Side-chain replacements in a minibinder against a DnaJ homologue domain protein

The target is a DnaJ homologue subfamily C member 28 conserved domain-containing protein from unclassified Chloroflexota, and the sequence used may be a single domain of it. The site consists of two helical stretches and the loop between them.

Target sequence: MATTDRIIDEIIKKAMEAGEFDNLPGAGKPIEWKDNPYTPVEWRMVEDLLRKNNLSYPWMDLRKEIENLVLDLTNQVKLLLPLRKAVEDEISNQILQINKKIFDYNLSVPASRLQRRMINIEEILFNIKQEKEKK

Starting binder, 92 residues: SAEELEERIDELELEVLRTLVKIQKIERAIEKKVEEAAQIIELIGGIPPGERRVEELLEEIIEDIIILPPLIVKLEPLLEELEEVKEAAARA

This is the structural model for those sequences.
Amino acid sequence: MATTDRIIDEIIKKAMEAGEFDNLPGAGKPIEWKDNPYTPVEWRMVEDLLRKNNLSYPWMDLRKEIENLVLDLTNQVKLLLPLRKAVEDEISNQILQINKKIFDYNLSVPASRLQRRMINIEEILFNIKQEKEKK
Amino acid sequence: SAEELEERIDELELEVLRTLVKIQKIERAIEKKVEEAAQIIELIGGIPPGERRVEELLEEIIEDIIILPPLIVKLEPLLEELEEVKEAAARA
Repeated sequence: MATTDRIIDEIIKKAMEAGEFDNLPGAGKPIEWKDNPYTPVEWRMVEDLLRKNNLSYPWMDLRKEIENLVLDLTNQVKLLLPLRKAVEDEISNQILQINKKIFDYNLSVPASRLQRRMINIEEILFNIKQEKEKK
Repeated sequence: SAEELEERIDELELEVLRTLVKIQKIERAIEKKVEEAAQIIELIGGIPPGERRVEELLEEIIEDIIILPPLIVKLEPLLEELEEVKEAAARA
């Protein structure tokens, strides 16, 4: 655990010092969290970095599954806006199921900076709105 | 009637959602199987003839790919009808 934490931190630290994260678009946002989770783009870069160093852990697979589910849900919501009462129960159930997976994931990660915050519909709607404003 | 149009919108949106969920699940299953096959191929250093697990994954991927076109074809007319009913409801 402690050795794994050091290896992961060192790899991420070296990538940050080399400026690999400096070119990410959309940095600078209204929500600032002390332990702000990586954006989907940043997470893919972290996953790629770890796999390049021959690190592959079960929590990485679980995190990837979670991000895919969030993306799929976002695309469902985007297609059906404005949300009607008839579909809200299905969307809410998917949010519940994703948050159960996030809870399990958070129990398995070796460091707090790798944790993922729970999702809600307001976050999904905010992300959809931000995507449109960048274009 | 306006009530009938709103009811039809609800029905169509649920069917669109359910169909999209099915499509997304199959796409994710294909991605997972492709990744597993790729990891096995990388570990072994190639595609050995008769490798049982890779052959199983390829067969499963093909089966999943075959299921997708009927679902995608179903989704298009649902979206078209949904737009038409929404336009009719807006005029009512």

All structures and outcomes here are computed rather than measured, with effects on binding inferred from predicted complexes and an assessment of their interfaces.

In the starting model, binder helix 1 lies along the site. Binder E6, I9, D10 and E13 gather around target loop residue R84, while binder L14, L17 and L20 cover a partly nonpolar surface that includes target Q76, L80, A86 and V87. Binder Q24 hydrogen-bonds to target D72 and Q76, and binder R18, R28 and E35 form salt bridges with target E90, D72 and K64, respectively. Each design below is made from, and compared with, the best one so far, called the working design.

1. The first design makes the replacements E27Q, E36K and I40T in binder helix 1, where none of the original residues holds a steady contact with the target. The predicted effect on binding is a probable improvement. The new residues make no lasting contact either, so the interface does not explain the gain. All three are carried forward in the working design.

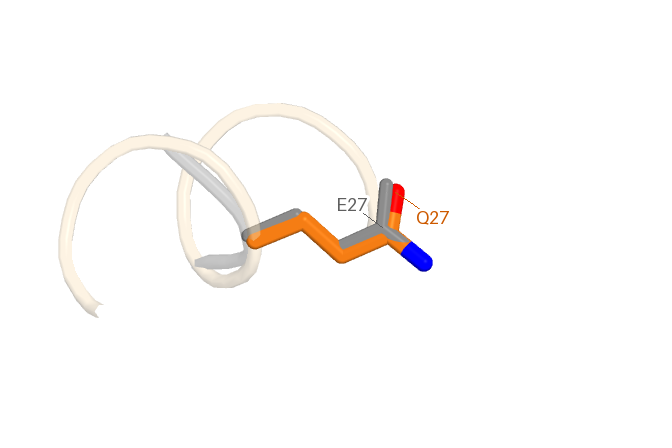
Close-up of E27Q, with the old side chain gray and the new one orange; target residues, blue in close-ups, are too distant to be drawn here. Throughout, dashed lines are the polar contacts of just the one model drawn; some don't hold up in repeat predictions, and the text doesn't count them.

2. I72K replaces an isoleucine in binder helix 2 that has no regular partner on the target. Relative to the working design, it is predicted to weaken the association greatly. The lysine also finds no partner, but the binder shifts on the target. One possible cause is that a charge in place of a hydrophobic side chain disturbs the binder's own packing. I72 is retained.

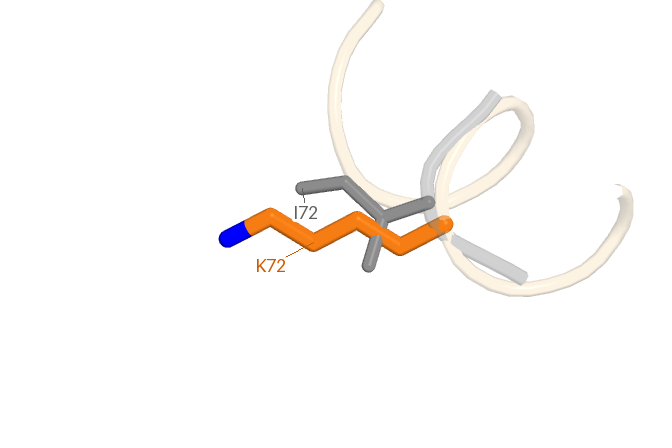
Close-up of I72K, with the old binder laid onto the new pose and no target residue near enough to draw.

3. E6L, E13D and L17N are made together. Binder E6 has a salt bridge and a backbone hydrogen bond to target R84, E13 rests against target L80 and R84, and L17 sits among target Q76, L80, V87 and E90. The set is expected to be highly detrimental to binding. No reliable complex emerges, and the set is dropped. A polar asparagine may suit the surface around target L80 and V87 poorly, but its effect cannot be separated from the changes beside R84.

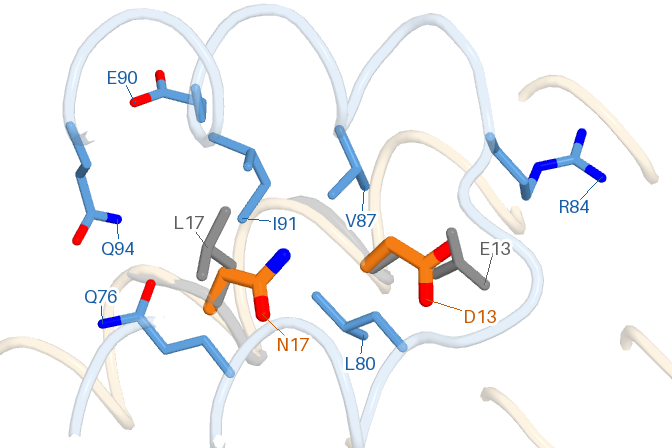
L17N and E13D laid onto the earlier pose, with target Q76, L80, R84, V87 and E90.

4. L14F enlarges a binder leucine that lies against target A86 and V87. The prediction is a large setback. The phenylalanine only grazes those residues, and the binder moves. The rigid ring probably cannot settle as closely on this small nonpolar patch as leucine does, and L14 stays.

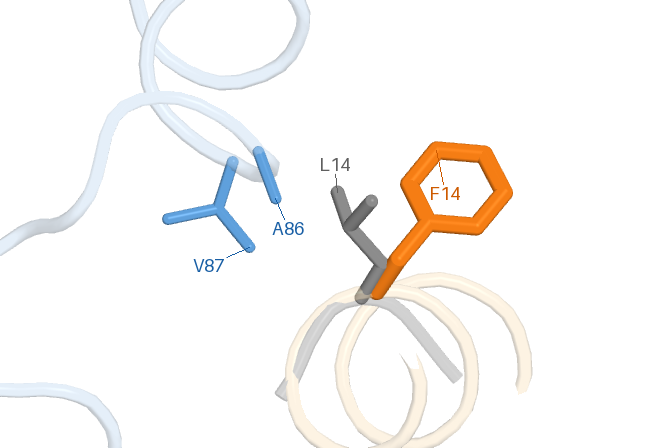
L14F beside target A86 and V87, with the old binder laid onto the new pose.

5. This design combines L17E, L20R and R28A. Binder L17 covers the patch around target L80 and V87, L20 leans on target Q76, and R28 touches target N68 and pairs with D72. With these replacements in the binder, predicted affinity falls steeply. The binder can no longer be placed with confidence, and none is kept. Putting charges where leucines packed and removing a salt bridge could each contribute.

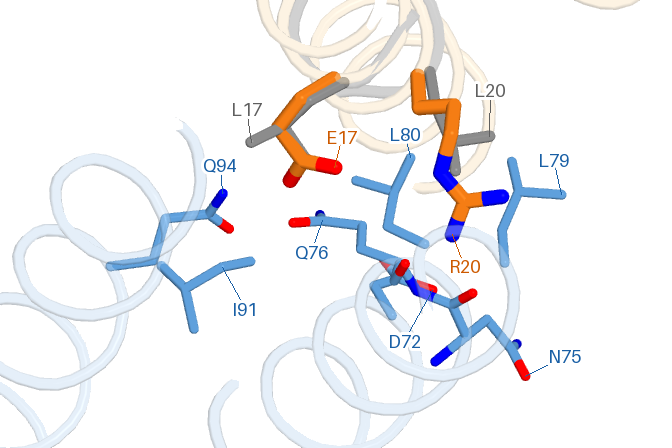
L17E and L20R laid onto the earlier pose, with target D72, N75, Q76, L79, L80 and I91.

6. E6D, I9N and Q24Y alter separate parts of the interface. Binder E6 and I9 both meet target R84, while Q24 hydrogen-bonds to target Q76 and the backbone of D72. The computed result is a probable impairment, and a severe one. With no dependable pose, the cause is uncertain, although tyrosine is unlikely to reproduce the bonding geometry of the glutamine amide. The working design is unchanged.

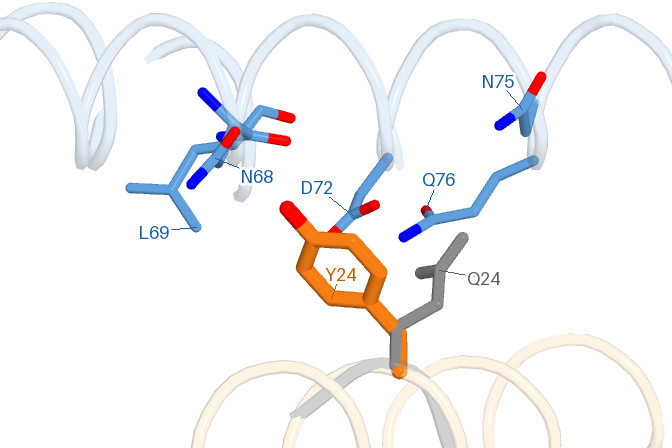
Q24Y laid onto the earlier pose, with target N68, L69, D72, N75 and Q76.

7. E6P, R18E and L20F replace binder residues that contact target R84, E90 and Q76, respectively. The modelled association is much weaker than that of the working design. In a shifted pose, P6 keeps the backbone hydrogen bond to target R84 but loses the salt bridge, and E18 has no steady partner. Binder F20 spreads over target N75, Q76 and L79, and binder V21 now meets Q76. The added packing apparently fails to offset the lost charge pairs, though no replacement is tested alone. The set is discarded.

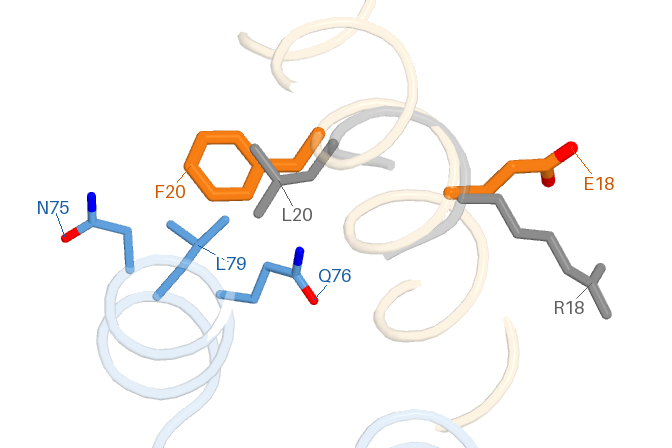
L20F and R18E with target N75, Q76 and L79, the old binder laid onto the new pose.

8. D10Q, E13Y and R28S come next. Binder D10 pairs with target R84 and touches A86, E13 lies against target L80 and R84, and R28 engages target N68 and D72. Together the replacements are predicted to be very harmful to binding. The complex has no well-defined arrangement, and the design is set aside. Losing salt bridges in distant parts of the site is a plausible cause, but this design cannot assign blame to any one position.

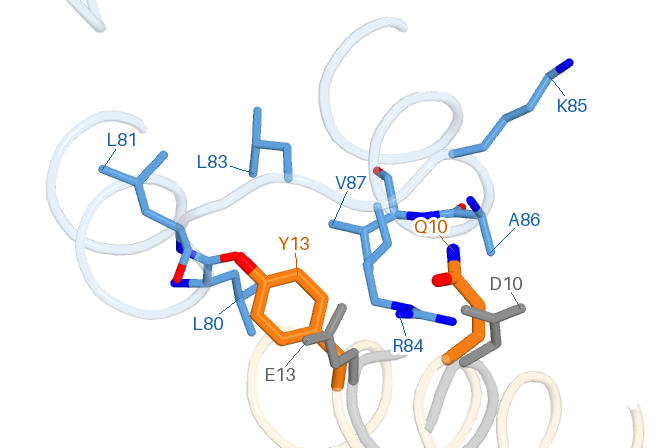
E13Y and D10Q laid onto the earlier pose, with target L80, L83, R84, A86 and V87.

9. E13R alone reverses the charge of the binder residue next to target L80 and R84. In the model it is a major setback. No trustworthy pose results, so the reason is conjectural, but an arginine here may be repelled by target R84. The replacement is not adopted.

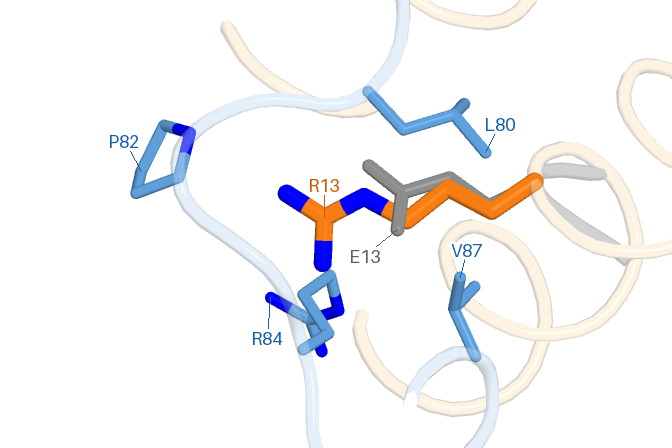
E13R laid onto the earlier pose, with target L80, P82, R84 and V87.

10. E13W exchanges the same glutamate, beside target L80 and R84, for a large aromatic residue. When it enters the binder, computed affinity drops sharply. The binder's placement becomes uncertain, perhaps because the fused indole rings have the wrong size or shape for the space beside the loop. The working design stands.

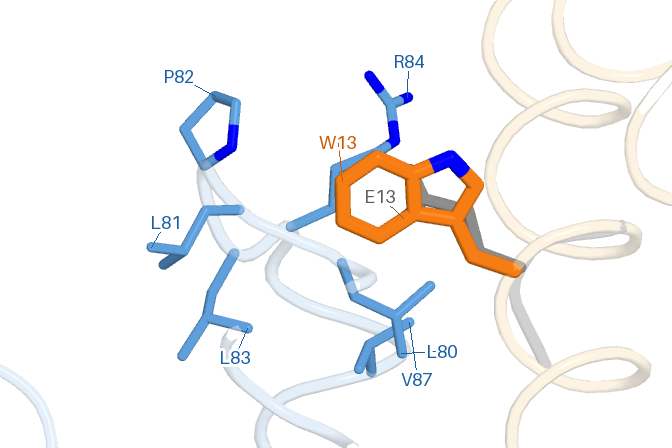
E13W laid onto the earlier pose, with target L80, L81, P82, L83, R84 and V87.

11. E13Y, now on its own, puts a phenol ring where the glutamate meets target L80 and R84. The modelled effect is a probable improvement. Y13 hydrogen-bonds to the backbone of target L80 and P82 and nestles against L80, L83, R84 and V87, while binder E6 gives up its backbone hydrogen bond to R84. Tyrosine seems to fit because its ring covers nonpolar surface while its hydroxyl reaches the backbone, a geometry that neither arginine nor tryptophan offers. The loss in design 8 therefore points to the accompanying replacements. Y13 joins the working design.

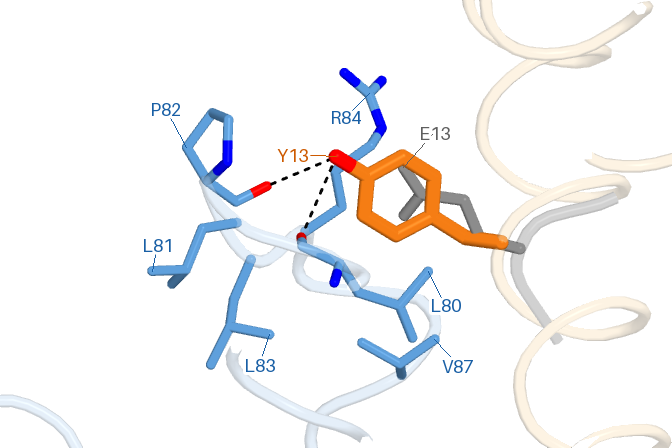
E13Y with target L80, L81, P82, L83, R84 and V87.

12. Y13E is combined with E31Q and I44L. Binder Y13 is bonded to the target backbone at the loop, E31 only brushes target N68, and I44 has no steady contact. The predicted association weakens greatly relative to the working design. E13 touches target L80 and R84 without the tyrosine's hydrogen bonds, Q31 skims target K64 and N68, and L44 remains unengaged. The pose shifts, binder V16 leaves target L80, and binder R28 loses a hydrogen bond to target N68. Given design 11, removing the tyrosine probably accounts for at least part of the decline. None of these replacements is kept.

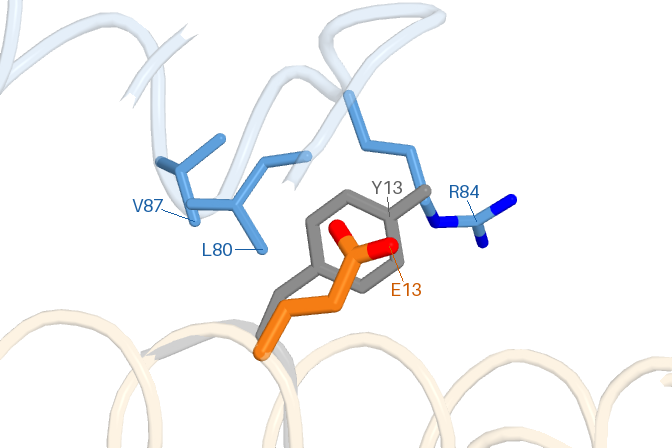
Y13E with target L80, R84 and V87, the old binder laid onto the new pose.

13. V21Q puts a longer, polar residue in place of a binder valine at the fringe of target Q76 and Q94. It is expected to be about neutral for binding. Q21 lies against target Q76 and hydrogen-bonds to Q76 and E90, but the salt bridge from binder R18 to E90 disappears. The new bonds appear to be traded for an existing interaction, and V21 remains.

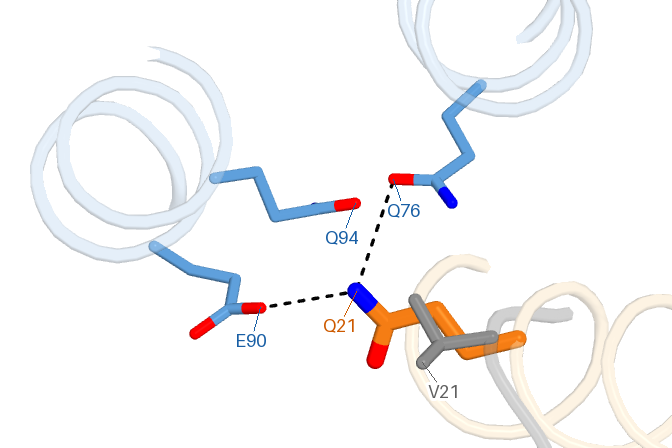
V21Q with target Q76, E90 and Q94.

14. L17I, R18M and L79G involve binder helices 1 and 2. Binder L17 occupies the patch around target L80 and V87, R18 pairs with target E90, and binder L79 touches the target's own L79. The combination is predicted to be a large setback. It yields no convincing pose and is dropped. Altered branching at position 17, the missing charge at 18 and a helix-destabilizing glycine at 79 are all possible causes.

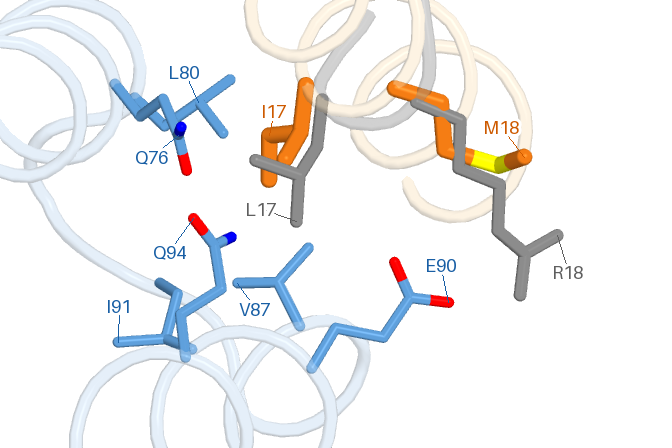
L17I and R18M laid onto the earlier pose, with target Q76, L80, V87, E90, I91 and Q94.

15. L17A trims the binder leucine that contacts target Q76, L80, V87 and E90. With alanine in its place, expected affinity falls far. The model no longer settles on a bound position. A methyl group probably cannot span the target's helices as leucine does, which suggests that losing L17 also contributes in designs 3, 5 and 14. The leucine is retained.

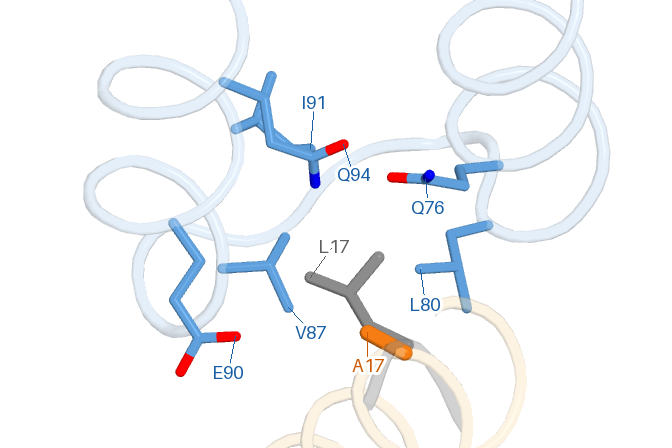
L17A laid onto the earlier pose, with target Q76, L80, V87, E90, I91 and Q94.

16. D10Q replaces the binder aspartate that forms a salt bridge with target R84 and rests on A86. The predicted effect is a probable impairment of large size. No reliable placement is found. A longer, neutral amide presumably cannot substitute for the charge pair with R84, and this replacement could be enough to explain design 8. D10 stays.

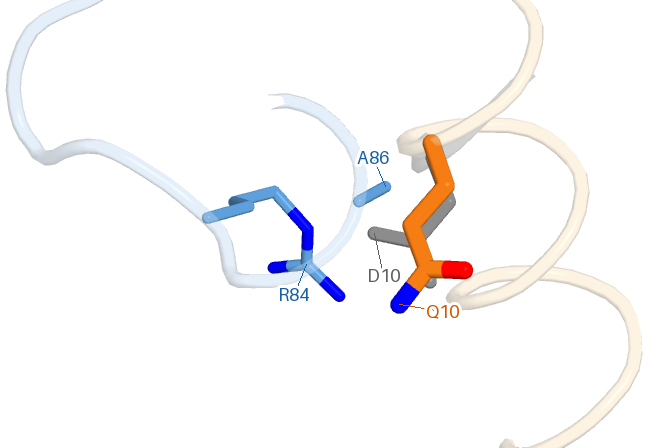
D10Q laid onto the earlier pose, with target R84 and A86.

The best design overall is design 11, which carries E13Y, E27Q, E36K and I40T. Its interface is modelled with confidence, and it is predicted to bind far better than the starting binder.

Final sequence: SAEELEERIDELYLEVLRTLVKIQKIQRAIEKKVEKAAQTIELIGGIPPGERRVEELLEEIIEDIIILPPLIVKLEPLLEELEEVKEAAARA

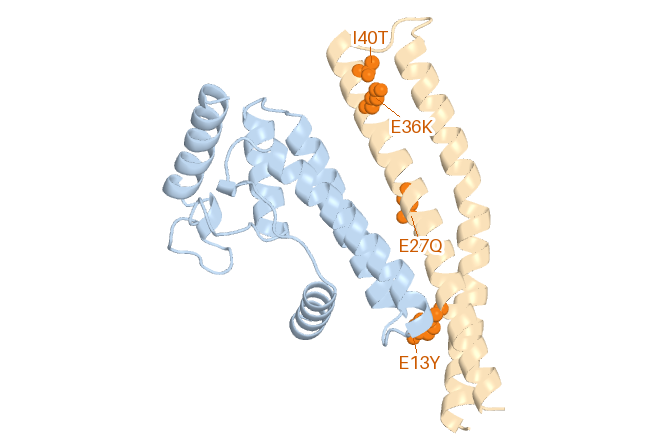
The whole final complex, with the target pale blue, the binder pale orange and the side chains that differ from the start as orange spheres.

The predictions favor a binder helix that engages the target loop while laying aliphatic side chains on the adjoining helices. Single replacements give the clearest guidance: aspartate at binder position 10 to pair with target R84, tyrosine at 13 to pack against the loop and bond to the backbone, leucine at 14 against target A86 and V87, and leucine at 17 among target Q76, L80, V87 and E90. Binder E6, I9, R18, L20, Q24, R28 and L79 supply complementary charges, hydrogen bonds and further packing, although the case for keeping them rests on combined replacements.

The predictions disfavor arginine or tryptophan at binder position 13, phenylalanine at 14, a small side chain at 17 and a neutral amide at 10. They show no advantage for new hydrogen bonds at 21 that come at the cost of the salt bridge to target E90. Away from the interface, they favor isoleucine over lysine at 72, and Q27, K36 and T40 as a group.